Minibinder variants against the toluene tolerance protein Ttg2D

Target, Ttg2D from Alcanivoracaceae: MKRLWQQLLSIPLLVLGLSTLAQAQDPDDVIRDAVESLTQRIDAERERMSRDPAYTRMVVTEELENLVDFRRITRLVMGEHFDAASRDQRNAFLERFRASLVQTYAAGVTMYTGQQIQVLPMGEGDVRGNRARVQMEFTTDSGRVVPIAYTLFQSDDQWRVDNVIVNGLNLGRVFRAQFEQAMAQYNGDIDQVIANWSAEVEVEGANPAEAVEEATGGA

Starting binder, 65 residues: LEEILKNSIEDPEDKKVFEQMMKLARDLGGPAGAFLQSFAYLFALGLLDRENAKKPIKKYEKLAS

Structure prediction before any mutation:
């Protein structure tokens, strides 16, 4: 009886040891690891990713799934309309927004050529309770430094991104403004807002493989 | 969204490049148009240099004509 309990305690200690590395991750390290993971994968698979846009979208989806808090973004973007929306409407918007983000991020992947990305050390006050701000600098090919700030929220001991400020432009506020404009355009019909949600040009009738070939084939 | 991003661009020449990308994206339509729109957004956010934005414009003008 006592020997069995000692073995059970030893197993949880091994799991806690591995979990301690995951639990100890600071918000800036979350961003730094995500950047490293994506850039290493692009460096290893550039040719496949350039030839196969569906593969690129899959890679981006995997990278964003654990990094981004899509539920909190949905609340942020829908604003005052979130509480009035049904669970199905919230989930439908979440999926629409995720698909749009994946497409834009995948396009960004095709333009990455090894530009310098530096996640800055966190300063005093950058963590406040379950909220954090992480600053990053992206240096373009011409040497321009683009400031990027992530806001993160901690849930279940995991920091996830719920907003980004790129070059001074608060994307959360931009998307909220877009949602409000769509609500006005469709006379408060959330289903029409979701169905037409995208910063995208209309996509009709085209073969996705052919379209991506055209978009990426000459690069 | 397009108007919001356009108004965030300070350089008048970059604003013209953005407008050209968005017009071409609408004229192309489909997945190619959607892809060019994504590049236009990255450019408006400052993540692409003007020279890197011009390559897809030149390429897709041939396809749209």
């Amino acid at each position: 009886m006592k020997r069995l309990w000692q073995q059970l305690l030893s197993i949880p200690l091994l799991v806690l040891g591995l979990s301690t590395l995951a639990q100890a991750q600071d918000p800036d390290d979350v961003i730094r690891d995500a950047v490293e993971s994506l850039t290493q994968r692009i460096d290893a698979e550039r040719e496949r990713m350039s030839r196969d846009p569906a593969y690129t979208r899959m890679v981006v989806t995997e990278e964003l799934e654990n990094l981004v808090d899509f539920r909190r973004i949905t609340r942020l973007v829908m604003g005052e309309h979130f509480d009035a929306a049904s669970r199905d409407q919230r989930n439908a918007f979440l999926e629409r927004f995720r698909a749009s983000l994946v497409q834009t991020y995948a396009a960004g992947v095709t333009m990455y050529t090894g530009q310098q990305i530096q996640v800055l050390p966190m300063g005093e006050g950058d963590v406040r309770g379950n909220r954090a701000r992480v600053q990053m600098e992206f240096t373009t090919d011409s040497g321009r430094v683009v400031p990027i700030a992530y806001t993160l929220f901690q849930s279940d001991d995991q920091w996830r991104v719920d907003n980004v400020i790129v070059n001074g432009l608060n994307l959360g506020r931009v998307f909220r403004a877009q949602f409000e404009q769509a609500m006005a355009q469709y006379n408060g019909d959330i289903d029409q807002v979701i169905a037409n949600w995208s910063a995208e040009v209309e996509v009709e009738g085209a073969n996705p493989a052919e379209a991506v070939e055209e978009a990426t084939g000459g690069a | 969204l397009e108007e919001i991003l356009k108004n965030s661009i300070e350089d008048p020449e970059d604003k013209k490049v953005f407008e050209q990308m968005m017009k071409l994206a609408r004229d192309l339509g489909g997945p190619a148009g959607a892809f060019l729109q994504s590049f236009a957004y990255l450019f408006a956010l400052g993540l692409l240099d003007r020279e890197n934005a011009k390559k897809p414009i030149k390429k897709y003008e041939k396809l749209a004509s």

The site combines a helical face (target A107 and M111), a hydrophobic patch on the strands (F138, V146 and V166) and a polar turn from T140 to R144. The binder covers these with helix 3 and the following loop, while its N-terminal end lies against target L169, V174, A177 and Q178. All structures and binding effects described here are computed, not measured. Each mutant is made from the best design so far, called the reference, and compared with it.

D27K+P31K changes binder D27, which has no stable target contact, and P31, which rests against target A206 and A211. The mutant ranks higher and becomes the reference. K27 also stays off the target, and K31 only grazes target E214. Added positive charge may suit the target's acidic C-terminal stretch, but the contacts do not clearly explain the gain.

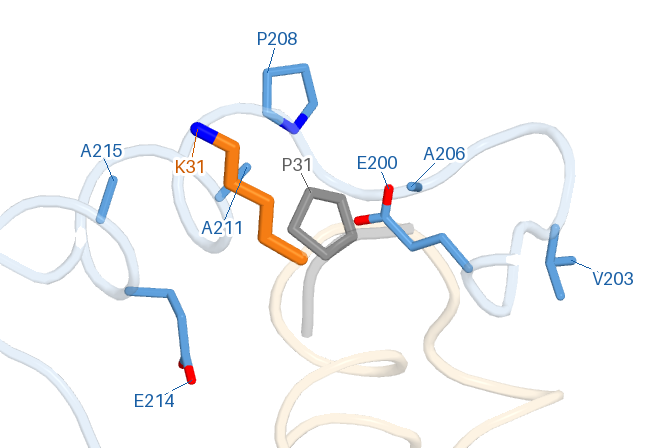
P31K near target A206, A211 and E214, with the old side chain gray, the new one orange and target residues blue. In every panel, a dashed line is a polar contact in that particular model; the text counts only contacts that most of the models share.

In S8N+K27Y+K59R+L63F, binder S8 starts out against target L169, L63 brushes E210, and neither lysine has a lasting contact. Predicted binding is far weaker, and the reference stands. The mutant cannot be placed reliably on the target, so the cause is unresolved.

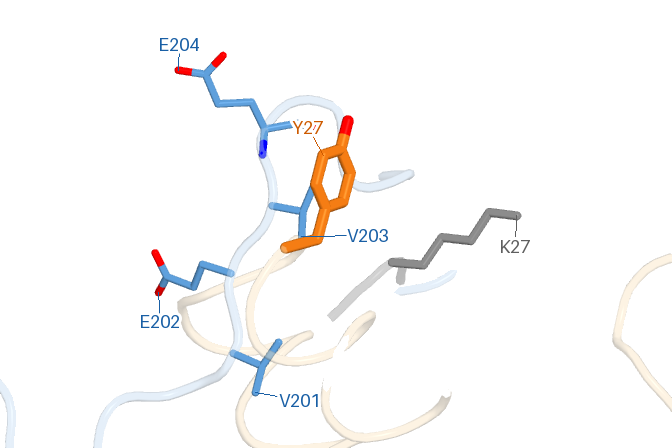
K27Y overlaid on the reference pose, near target V201 to E204.

V17I+L42G alters V17, a helix 2 residue with no steady target partner, and L42, which sits on target T104 and A107 from helix 3. The pair is computed to be strongly unfavorable and is dropped. No dependable binding pose emerges. Glycine removes a hydrophobic side chain and tends to loosen helices, making L42G the likelier cause, though it is not tested alone.

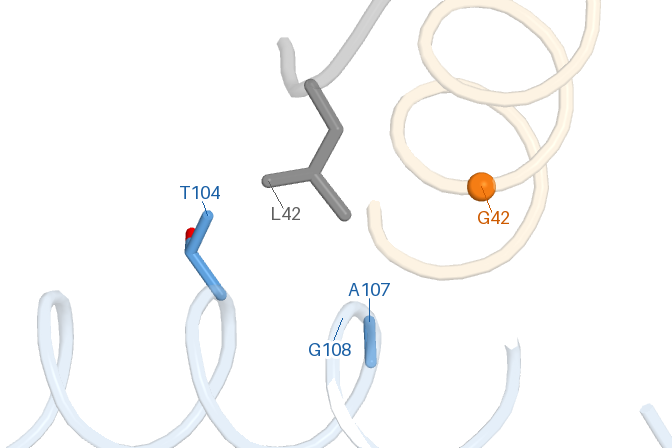
L42G overlaid on the reference pose, beside target T104, A107 and G108.

L1S+L5F+L42T+D49N also replaces L42, along with L1 on target Q178 and L5 at the edge of target L169. Binder D49 hydrogen-bonds to target T140, S142 and the backbone of D141, and forms a salt bridge with R144. The mutant ranks far lower and is not kept. The binder sits differently, with T42 on target V201, F5 on P208 and V212, and S1 and N49 just reaching A209 and A215, respectively. Losing both the charge and the leucine packing plausibly releases the original site.

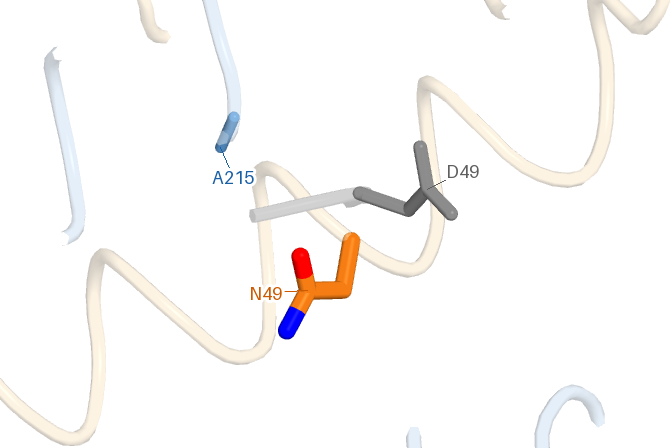
D49N near target A215, with the reference binder overlaid on the mutant's pose.

L5M+F35Y+Q37M+Y60R involves one firm contact, binder Q37 on target V201. L5 brushes target L169, F35 brushes Q103 and T110, and Y60 has no regular partner. This set comes out behind in the prediction, leaving the reference unchanged. In a shifted pose, M5 lies against target L169 and Y35 against P208 and A211, while M37 and R60 only skim E200 and A215. The new packing may not make up for the loss of Q37 on V201.

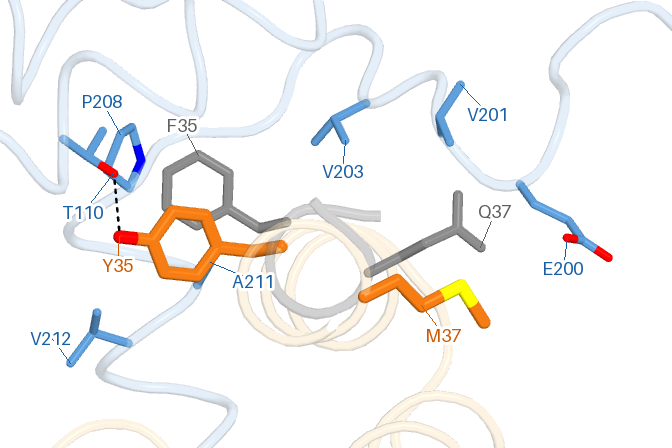
F35Y and Q37M with target E200, V201, P208 and A211.

R26F+K27W+G29Y+K31D reworks the junction of helices 2 and 3, where binder R26 lies on target V201, K31 grazes E214, and K27 and G29 are unengaged. It is predicted to destabilize the complex and is set aside. The pose moves, putting F26 across target V201 to V203 and A206, W27 on A211, Y29 on V203 and D31 just within reach of R57. These added contacts do not explain the loss, but removing three positive charges near an acidic stretch might.

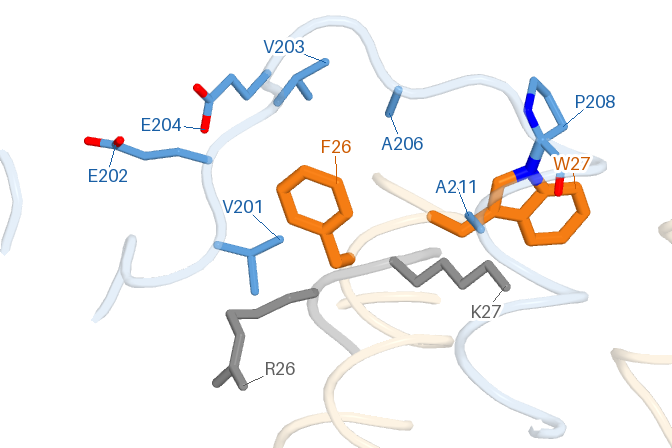
R26F and K27W with target V201 to E204, A206 and A211.

E2Q+P56I changes two binder residues without persistent target contacts, in helices 1 and 4. Predicted binding is stronger, and both mutations carry forward. Q2 remains unengaged, whereas I56 packs against target M111. Isoleucine probably extends the hydrophobic interface, and removing proline may steady helix 4, although the two mutations are not separated here.

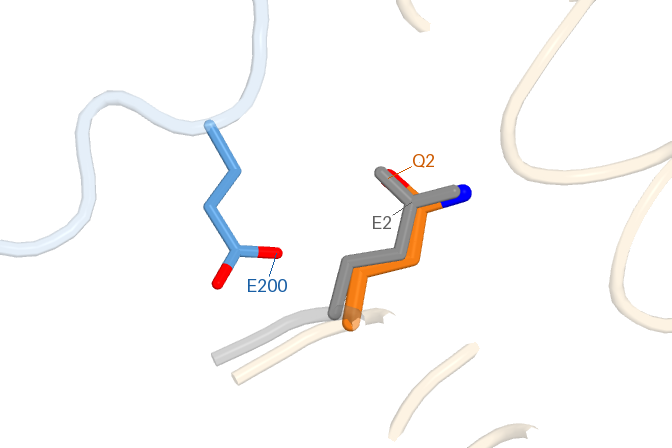
E2Q shown with target E200.

R26Q+G29D+S38T+L45Y replaces R26 and G29, both in light contact around target V201, and S38, which hydrogen-bonds to target T104. Binder L45 rests on target V166 and bonds to N167 through its backbone. The mutant comes out far behind in the prediction and is discarded. The binder shifts: Y45 lies on target L169 and L171, T38 bonds to Q103, K31 meets V203, and Q26 and D29 hold no contact. Tyrosine may be too large for the place beside V166, but any of the four mutations could contribute.

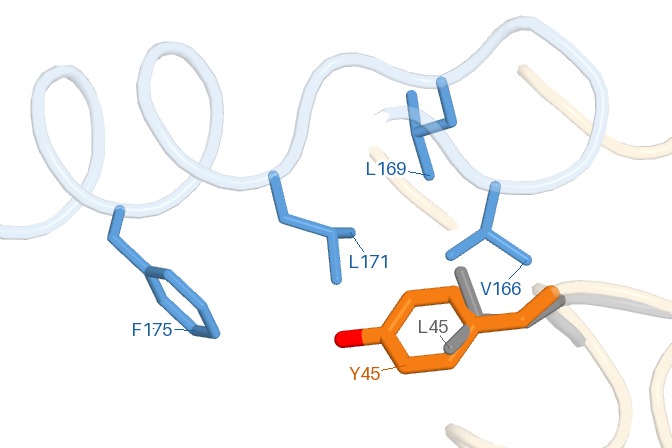
L45Y among target V166, L169, L171 and F175.

Q2E+G29Y+K31P+F35D restores two starting residues and changes two others. In the reference, Q2 is unengaged, G29 skims target V201 and V203, K31 makes a salt bridge with E214 while lying near the like-charged R57, and F35 sits on A107. The combination is computed to be favorable and becomes the reference. D35 now hydrogen-bonds to target Q103, and E2 makes a backbone hydrogen bond with E200 despite their shared charge. Y29 grazes V201, and P31 has no stable contact. The new bonds and relief from R57 may outweigh the lost packing and salt bridge.

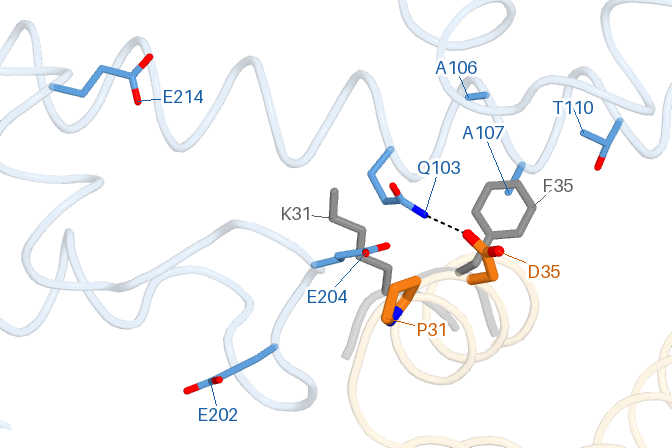
F35D and K31P with target Q103, A107, T110 and E214.

L1D+Y29K puts charges in place of binder L1, on target Q178, and Y29, at the fringe of V201. It ranks far lower, so the reference holds. D1 still meets Q178 and K29 has no lasting partner. As the pose shifts, binder I4 leaves target A177, and A34 replaces Q37 against V201. An aspartate near target E200 may unsettle the binder's N-terminus, though Y29K could also matter.

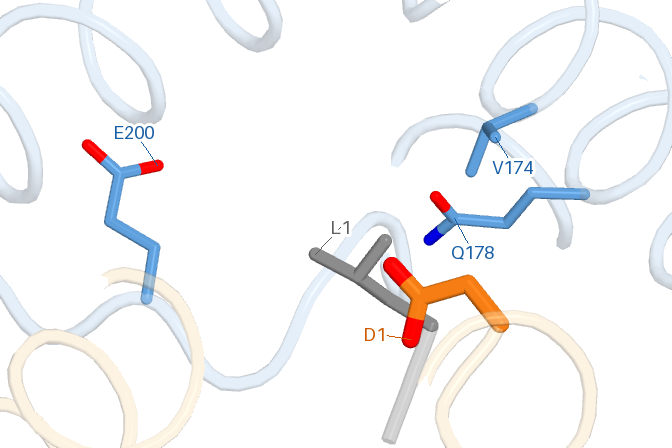
L1D with target V174, Q178 and E200.

M22Y+G33W introduces aromatic rings at binder M22 and G33, which lightly touch target E200 and V201, respectively. Predicted binding is about the same, and the reference stays. Y22 is unengaged and W33 lies against target A199 and E200. Binder A34 gains contacts with Q103 and E200, and Q37 moves from V201 to E200. This looks like an even trade of contacts.

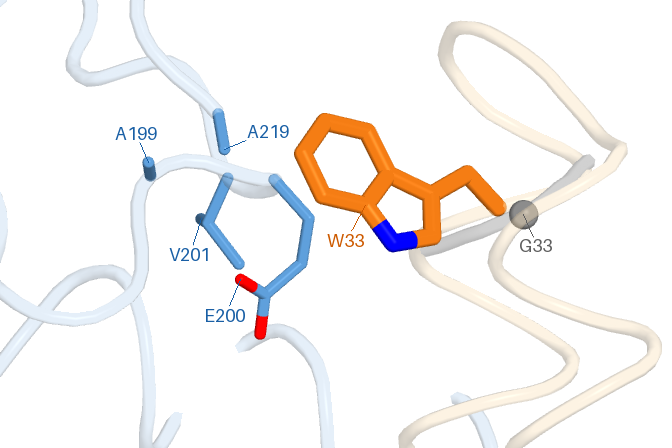
G33W beside target A199, E200 and V201.

L1F+I56P changes the binder residues resting on target Q178 and M111. The pair is predicted to destabilize the complex greatly and is rejected. There is no trustworthy pose from which to read contacts. Proline presumably gives up the M111 packing, consistent with the E2Q+P56I result, but earlier designs dock with P56, so the bulkier F1 may share the blame.

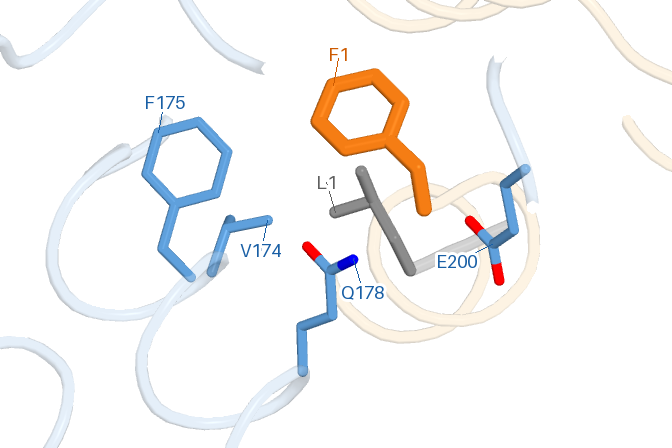
L1F with target V174, F175, Q178 and E200.

F39L+L48I alters binder F39, which covers target A107 and M111, and L48, which contacts M111 and bonds to R144 through its backbone. The ranking is essentially unchanged, and neither mutation is adopted. L39 keeps both partners, while I48 only brushes M111 and R144. Hydrophobic character seems to matter more than an aromatic ring at position 39.

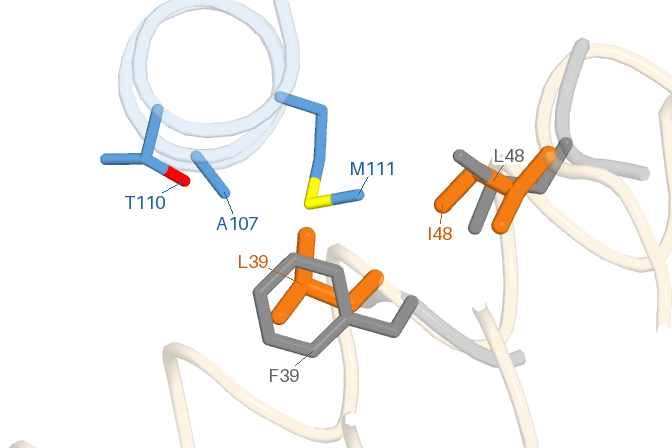
F39L and L48I with target A107, T110 and M111.

L48I+I57V makes the same exchange at L48 together with one at I57, a helix 4 residue without a steady target contact. It comes out level in the prediction, and the reference is retained. I48 packs against target M111 without the R144 bond, and V57 stays unengaged. That particular backbone bond therefore appears dispensable.

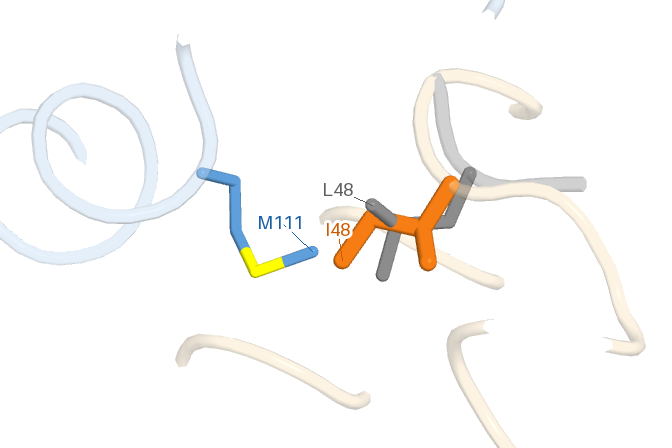
L48I beside target M111.

L45R+L47V changes two binder leucines that share target V166, with L45 also bonding to N167 through its backbone and L47 reaching F138 and V146. Predicted binding is much weaker, and the mutant is dropped. No reliable placement is found. A charge on this hydrophobic patch and a shorter side chain next to it could each be costly.

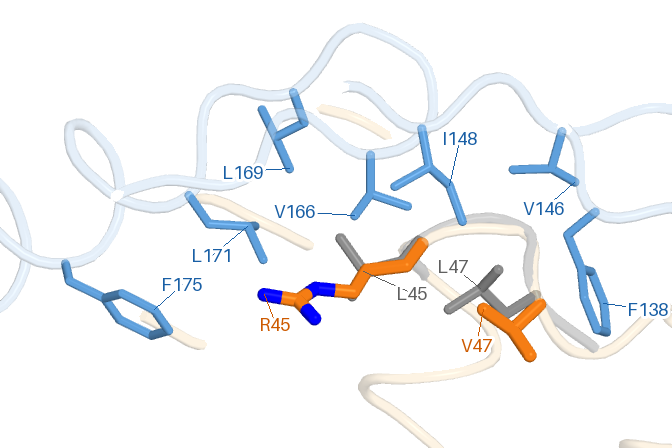
L45R and L47V overlaid on the reference pose, with target F138, V146, V166 and L169.

The best design overall is the reference produced by Q2E+G29Y+K31P+F35D. It differs from the start by D27K+G29Y+F35D+P56I, ranks far higher than the start, and has a confidently predicted interface.

Final binder: LEEILKNSIEDPEDKKVFEQMMKLARKLYGPAGADLQSFAYLFALGLLDRENAKKIIKKYEKLAS

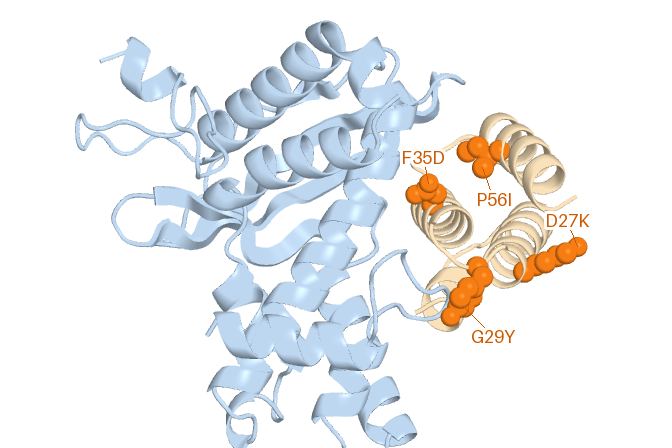
The final complex, with the target pale blue, the binder pale orange and side chains that differ from the start as orange spheres.

The predictions favor a hydrophobic core with polar contacts around it. Binder L42 covers target T104 and A107, L45 and L47 cover the strand patch, and nonpolar residues at 39, 48 and 56 surround M111, with leucine tolerated at 39 and isoleucine at 48. Around this core, the favored design has D49 on the target's T140 to R144 turn, D35 bonded to Q103, Q37 near V201 and L1 on Q178.

Because every mutant combines mutations, preferences at single positions remain inferences. The predictions argue against small or polar residues at 42, bulky or charged ones at 45, shortening 47, neutralizing 49, replacing L1 and putting proline at 56. Extra aromatic packing on the target's C-terminal stretch brings no consistent predicted benefit.